# Reshaping an antibody against a BamA POTRA domain

The starting design is an antibody Fv whose loops lie across the helices of a POTRA domain from BamA, the outer membrane protein assembly factor of Neisseria meningitidis serogroup B.

Target: PTIGSLNITGAKMLQNDAIKKNLESFGLAQSQYFNQATLNQAVAGLKEEYLGRGKLNIQITPKVTKLARNRVDIDITIDEG

Starting design: VH: QVQLVQSGAEVKKPGSSVKVSCKASGGSLRRYSISWVRQAPGQGLEWMGWIHLLFSHINYAQKFQGRVIITADESSNTAYMELNSLKSEDTAVYYCAKSDAGVFDPDDDSDNWGFDIWGQGTMVTVSS VL: DIVLTQTPLSLPVSLGDQASISCRSSQSVVFSDGKSYLHWYLQKPGQSPKLLIYKASNRASGVPDRFSGSGSGTDFTLKISRVEAEDLGVYFCSQYTYAPQITFGAGTKLELK

Co-folded model of the target and the binder:
Amino acid sequence: PTIGSLNITGAKMLQNDAIKKNLESFGLAQSQYFNQATLNQAVAGLKEEYLGRGKLNIQITPKVTKLARNRVDIDITIDEG
Amino acid sequence: QVQLVQSGAEVKKPGSSVKVSCKASGGSLRRYSISWVRQAPGQGLEWMGWIHLLFSHINYAQKFQGRVIITADESSNTAYMELNSLKSEDTAVYYCAKSDAGVFDPDDDSDNWGFDIWGQGTMVTVSS
Amino acid sequence: DIVLTQTPLSLPVSLGDQASISCRSSQSVVFSDGKSYLHWYLQKPGQSPKLLIYKASNRASGVPDRFSGSGSGTDFTLKISRVEAEDLGVYFCSQYTYAPQITFGAGTKLELK
Repeated sequence: PTIGSLNITGAKMLQNDAIKKNLESFGLAQSQYFNQATLNQAVAGLKEEYLGRGKLNIQITPKVTKLARNRVDIDITIDEG
Repeated sequence: QVQLVQSGAEVKKPGSSVKVSCKASGGSLRRYSISWVRQAPGQGLEWMGWIHLLFSHINYAQKFQGRVIITADESSNTAYMELNSLKSEDTAVYYCAKSDAGVFDPDDDSDNWGFDIWGQGTMVTVSS
Repeated sequence: DIVLTQTPLSLPVSLGDQASISCRSSQSVVFSDGKSYLHWYLQKPGQSPKLLIYKASNRASGVPDRFSGSGSGTDFTLKISRVEAEDLGVYFCSQYTYAPQITFGAGTKLELK
């Protein structure tokens, strides 16, 4: 499937738009093929960044929603604690 | 400022492998994407792949998929590129180069995504 | 892959001339933020490439203002208003929009007549 959209919400220490821009550079962007491994790596890396900044209770919840025409939307919800 | 220093020139036989190192100084390798780019004598530049340690994210150009292995060692602040099954057409200068793609520092204004720092290059000669 | 086609491949000049180099992309290099991630590098003889222009039109630190970049989407131009001896070498355009689609043009050699 291809990616319809990537949406980031809940970031306060980091900016939602900055997170989106960085993850899109790895291929989690509109019109790119969706790769679950890439999403998993993105979530793990983002969690590690928050842990390094002292956010020990960080929770990052990805949600992939199937759309028409073999597309997916990706919503990443960040709870910094 | 960040500097990238590469390992020395190598002469290899066809069918063997080469592993080129790229040591960063003046900054942590973890915060950057490191790409490998090669240039055959008298030819243009060819992107081979990249690594970003923080995201454990590695991508290879399709041409090199299956022959190139890109790794990094955070403790030594060094990235590596290994190219296997060498052929004479792999004779080239191999560069490492950094970009700021994937940097999460909200105070950092460097978002150009170009390769702003390059290593000095490592000549790899493949001959019988 | 996104193919970048540079013209000309060789550009003979006299010092003081204006120079213009074209880079055409096989598909748009506009990223999701609306900016064109097309970059220019200069490789002087015996040296590593050096970033000259990033995101179509922004000069990298230390680059003289006689260098300018323009264009968007698929058609891009690098101009040098007055060529100096230190400008001689090979110019590459590159796009870095999304991994793994990082590509370079074939290069344009700026050389003396």

Numbering is sequential along each chain. Antibody residues are marked VH or VL, and unmarked residues are the target's. VH CDR2 covers Phe26, VH CDR3 runs past Asn22 toward Arg53, and VL meets Glu24 and Ser25.

All structures and effects come from computation, not experiment. Each mutant is built from and compared with the incumbent, the best design so far.

## The loops around Asn22 and Glu24

Problem: VH Asp100 has no steady target contact, while the VH Gly102 backbone hydrogen-bonds to Asn22. Is binding predicted to improve with VH Asp100Asn and Gly102Ser?

Solution: No, it is predicted to worsen. The mutant cannot be placed reliably, so neither substitution can be singled out.

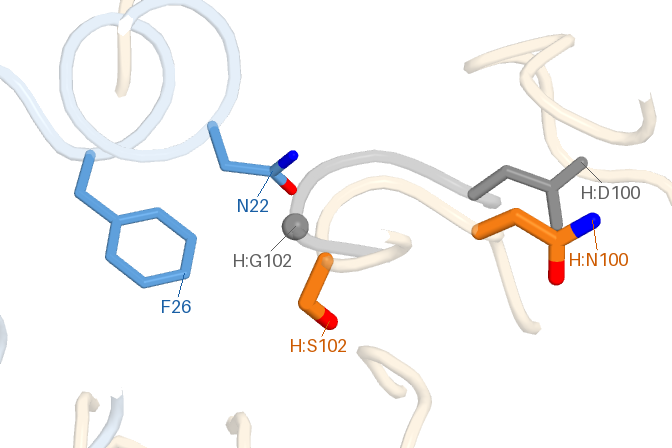
VH Asp100Asn and Gly102Ser near Asn22 and Phe26, with old side chains gray, new ones orange and target residues blue. These views use one predicted model apiece and draw its polar contacts as dashes; some don't hold up in repeat predictions, and the text doesn't count them.

Problem: VH Phe104 rests against Leu14, Ile19, Asn22, Leu46 and Glu49, its backbone bonded to Arg53. VL Ser32 hydrogen-bonds to Glu24. Report the expected outcome of VH Phe104Ser with VL Ser32Ile.

Solution: Binding is expected to be impaired, and the modelled placement is uncertain. Losing either the ring or the hydroxyl could be responsible.

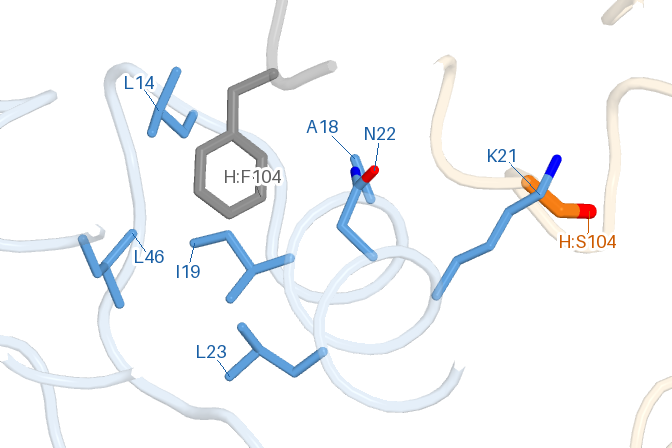
VH Phe104Ser, laid onto the earlier pose, near Leu14, Ile19, Asn22 and Leu46.

## The surface from Asn22 and Phe26 to Glu49

Problem: In CDR2, VH Leu54 lies against Glu48 and Glu49, and VH His57 against Phe26. True or false: VH Leu54Lys with His57Phe strengthens predicted binding.

Solution: True, and this mutant becomes the incumbent. The lysine contacts Gly45 and Glu48 and forms a salt bridge with Glu49, while the phenylalanine still meets Phe26. A positive charge plausibly suits the acidic patch, and a nonpolar ring its aromatic neighbour, though their contributions are not separated.

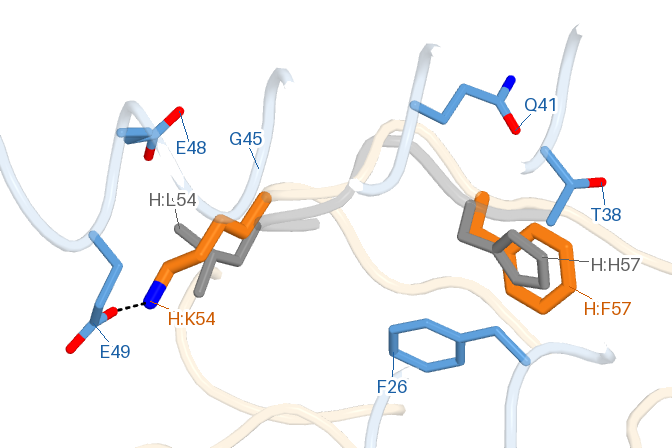
VH Leu54Lys and His57Phe with Phe26, Gly45, Glu48 and Glu49.

Problem: VH Ala101, in CDR3, only grazes Asn22 and Ser25. Is VH Ala101Val predicted to bind worse than the incumbent?

Solution: No, it is predicted to bind better and is kept. Valine reaches Phe26, probably filling space that alanine leaves empty. VL Tyr96 also gains contact with Ser25, including a hydrogen bond.

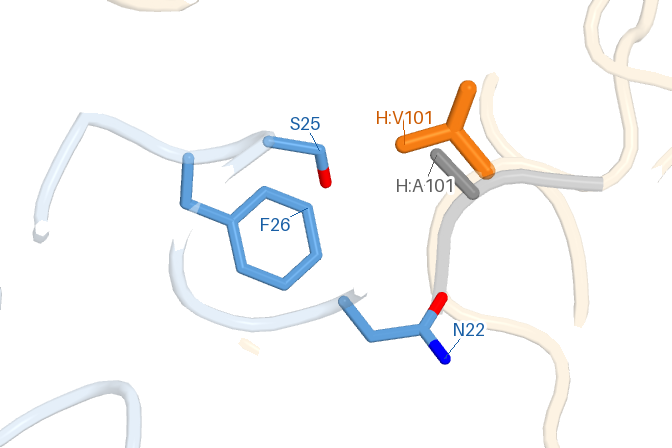
VH Ala101Val beside Asn22, Ser25 and Phe26.

Problem: VH Gly102 holds Asn22 through its backbone. Going by predicted affinity, is VH Gly102Thr worth synthesizing?

Solution: No, it is predicted to bind far worse. Threonine merely brushes Asn22, Glu49 and Arg53, and the hydrogen bond disappears, along with some contacts to Ser25, Gln41 and Glu48 elsewhere. Together with the earlier serine mutant, this suggests the loop needs glycine's small size or backbone freedom.

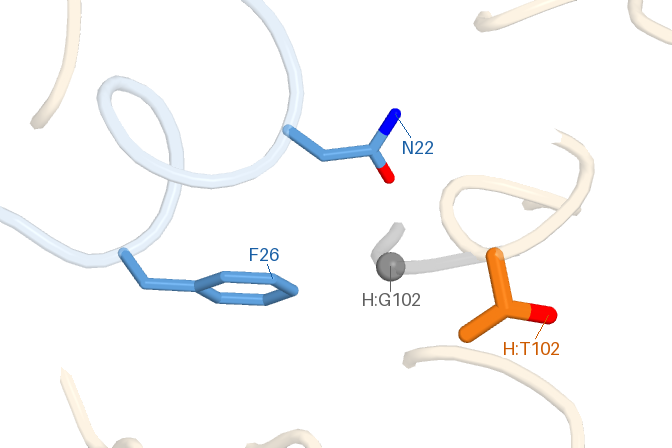
VH Gly102Thr near Asn22 and Phe26.

## The CDR3 loops, toward Arg53 and Ala29

Problem: VH Pro106 skims Arg53, and VL Tyr98 lies against Glu24 and Ala29. Does predicted binding improve with VH Pro106Glu and VL Tyr98Pro?

Solution: Yes, and both substitutions carry forward. The glutamate forms a salt bridge with Arg53, and the new proline retains only Ala29. Charge pairing or a stiffer VL loop might explain the gain.

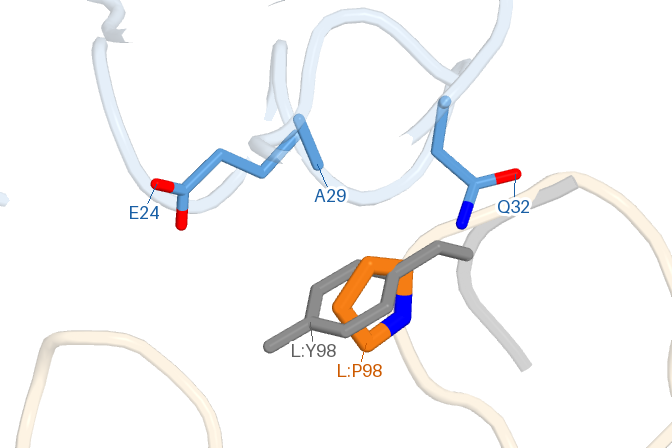
VL Tyr98Pro near Glu24, Ala29 and Gln32.

Problem: VH Glu106 now pairs with Arg53, and VL Pro98 touches Ala29. What outcome is expected from VH Glu106Ile with VL Pro98Val?

Solution: Binding is expected to be comparable, so the incumbent stays. Isoleucine contacts Leu14 instead, and valine meets Ala29 and Gln32. These contacts may offset the lost salt bridge, or the bridge may add little.

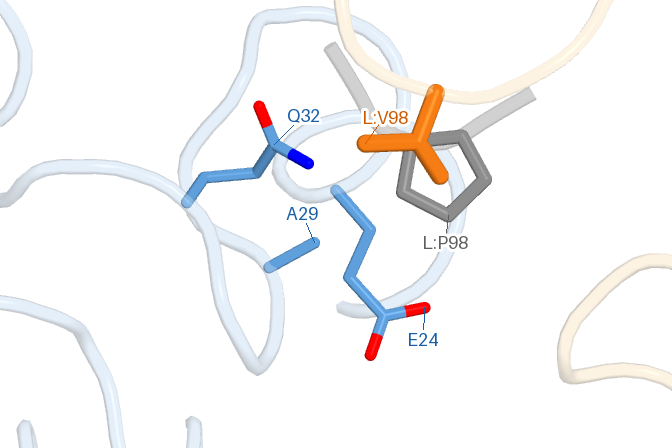
VL Pro98Val near Glu24, Ala29 and Gln32.

Problem: VH Phe104 sits among Leu14, Ile19, Asn22, Leu46 and Glu49. True or false: VH Phe104His tightens predicted binding.

Solution: False; predicted binding is much weaker. Histidine only grazes Ala18 and Asn22, the bond to Arg53 goes, and VH CDR2 loses contacts too. A smaller, polar ring seems ill suited to this largely hydrophobic pocket.

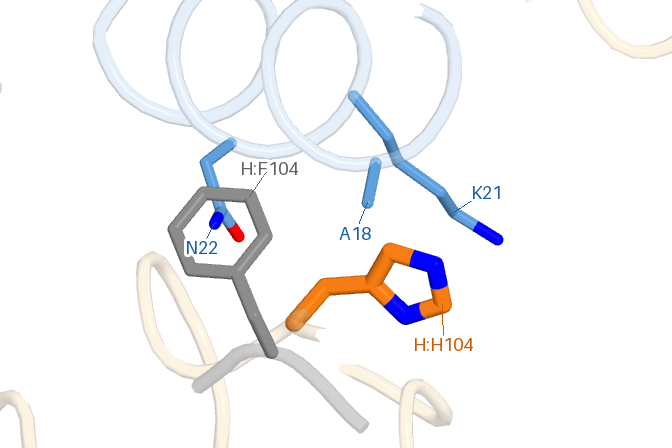
VH Phe104His near Ala18, Lys21 and Asn22, with the old binder laid onto the new pose.

Problem: VH Glu106 pairs with Arg53, while VL Ala99 lightly touches Glu24, Ser25, Gly27 and Gln32. Is predicted binding worse after VH Glu106Asp and VL Ala99Glu?

Solution: No, it is about the same, and neither is kept. The shorter aspartate makes no steady contact, and the VL glutamate just brushes Gln32. Again the Arg53 salt bridge looks dispensable.

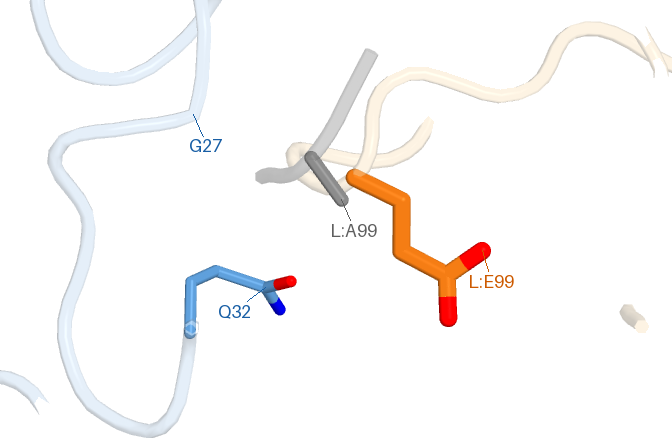
VL Ala99Glu near Gly27 and Gln32.

## The side chains around Phe26

Problem: VH Val101 leans on Phe26. Is VH Val101Thr worth making if the goal is higher predicted affinity?

Solution: Probably not; predicted binding looks unchanged, and valine stays. Threonine still meets Phe26, and VH Asp111 gains contact with Lys21. Both side chains are branched and similar in size, so shape may matter more than polarity here.

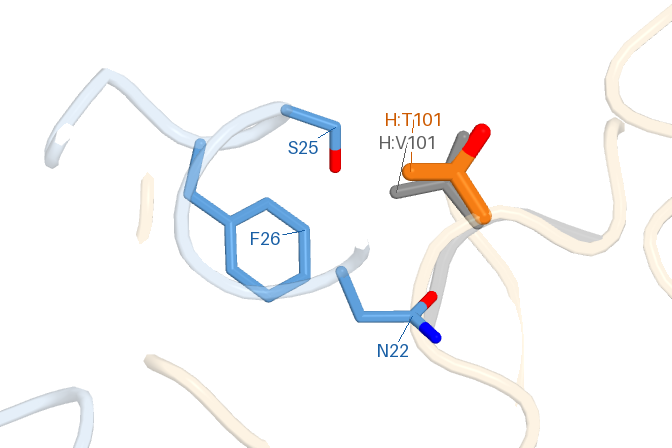
VH Val101Thr beside Asn22, Ser25 and Phe26.

Problem: VH Phe55, in CDR2, spans Phe26, Ala42 and Gly45. Does the model favor VH Phe55Leu?

Solution: No, predicted binding is far worse. Leucine keeps Phe26 and Gly45 but misses Ala42, while VH Ser56 leaves Gln41 and VH Trp113 leaves Asn22. The small alanine and glycine probably leave a hollow in the helix face that a broad ring fills better.

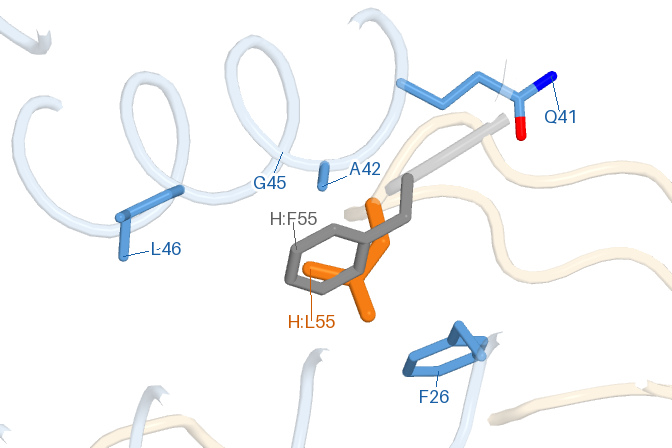
VH Phe55Leu with Phe26, Ala42, Gly45 and Leu46.

## The VL loops along Lys21 to Ser25

Problem: In CDR1, VL Phe31 contacts Lys21, Glu24 and Ser25, and VL Asp33 forms a salt bridge with Lys21. Report the expected outcome of VL Phe31Tyr with Asp33Glu.

Solution: Binding is expected to be impaired. Tyrosine keeps Glu24 and hydrogen-bonds to the Ser25 backbone, and glutamate preserves the salt bridge. However, the ring leaves Lys21, and VL Tyr37 loses its hydrogen bond to that lysine. The longer side chains may disturb the fit there, though either could be at fault.

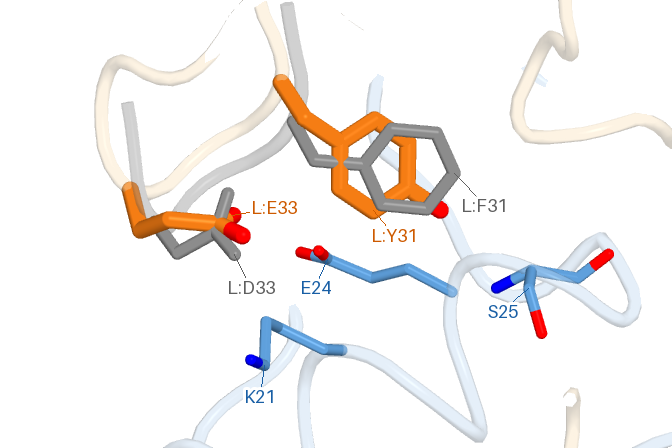
VL Phe31Tyr and Asp33Glu with Lys21, Glu24 and Ser25.

Problem: VL Tyr96, in CDR3, touches Ser25 and hydrogen-bonds to its backbone. True or false: VL Tyr96Ile strengthens predicted binding.

Solution: True, and it joins the incumbent. Isoleucine has no steady target contact; VH Phe55 gains Leu46, and VL Phe31 loses Lys21. These contacts do not readily explain the gain, though the antibody may settle slightly differently.

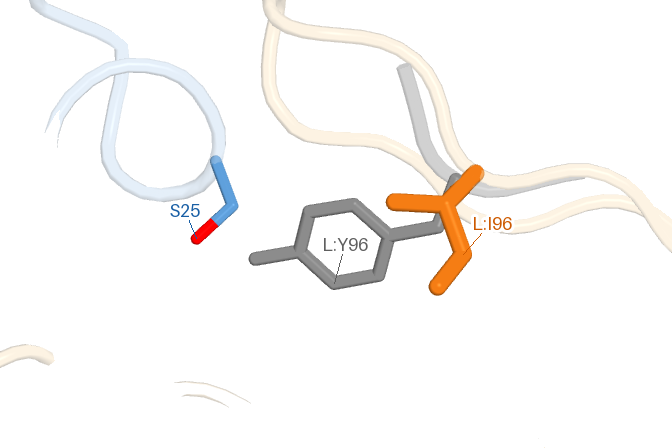
VL Tyr96Ile near Ser25.

## The pocket between Leu14 and Leu46

Problem: VH Phe104 still contacts Leu14, Ile19, Asn22, Leu46 and Glu49. Is VH Phe104Gln predicted to bind worse than the incumbent?

Solution: Yes, far worse. Glutamine retains Asn22, Glu49 and the backbone bond to Arg53, but loses Leu14, Ile19 and Leu46. Those nonpolar contacts appear to be what matters.

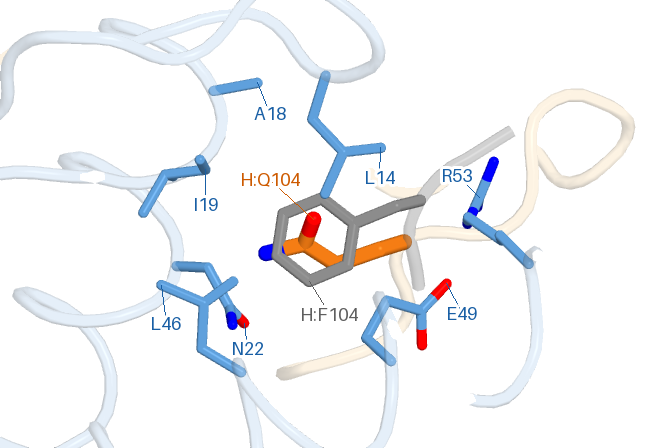
VH Phe104Gln with Leu14, Ile19, Asn22, Leu46, Glu49 and Arg53.

Problem: VH Phe104 occupies that same pocket. Judged by computed affinity, is VH Phe104Pro worth synthesizing?

Solution: No, it is expected to bind much worse. Proline keeps Leu14, Glu49 and the Arg53 bond but misses Ile19, Asn22 and Leu46. Nonpolar character seems insufficient without reach.

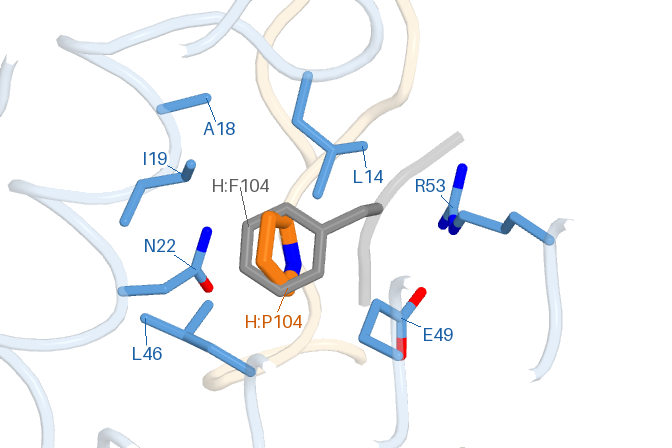
VH Phe104Pro with Leu14, Ile19, Asn22, Leu46, Glu49 and Arg53.

## What this target asks of a binder

The best design carries VH Leu54Lys, His57Phe, Ala101Val and Pro106Glu, with VL Tyr96Ile and Tyr98Pro. It is confidently modelled and predicted to bind far better than the start.

Final design: VH: QVQLVQSGAEVKKPGSSVKVSCKASGGSLRRYSISWVRQAPGQGLEWMGWIHLKFSFINYAQKFQGRVIITADESSNTAYMELNSLKSEDTAVYYCAKSDVGVFDEDDDSDNWGFDIWGQGTMVTVSS VL: DIVLTQTPLSLPVSLGDQASISCRSSQSVVFSDGKSYLHWYLQKPGQSPKLLIYKASNRASGVPDRFSGSGSGTDFTLKISRVEAEDLGVYFCSQITPAPQITFGAGTKLELK

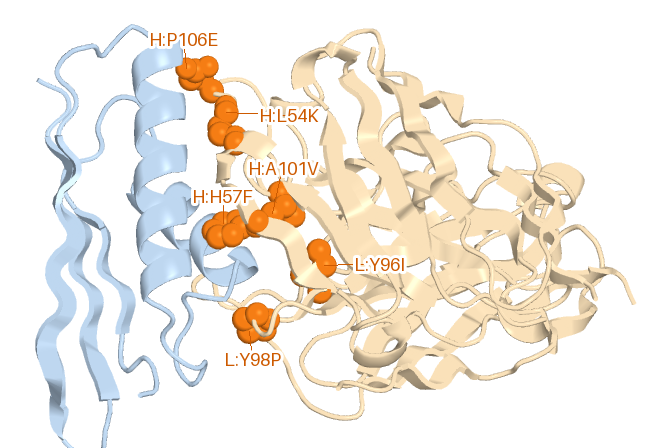
The final complex, with the target pale blue, the antibody pale orange and side chains that differ from the start as orange spheres.

The predictions favor phenylalanine at VH 104, in the pocket of Leu14, Ile19 and Leu46, and at VH 55, over Ala42 and Gly45, with glycine at VH 102 bonding to Asn22. Phe26 suits a small branched side chain at VH 101. Lysine at VH 54, facing Glu49, and phenylalanine at VH 57 are favored as a pair, and isoleucine is preferred to tyrosine at VL 96. VH 106, VL 98 and VL 99 appear more tolerant.

The predictions argue against shrinking the rings at VH 55 and 104, making VH 104 polar, adding a side chain at VH 102, or lengthening VL 31 and 33 together beside Lys21.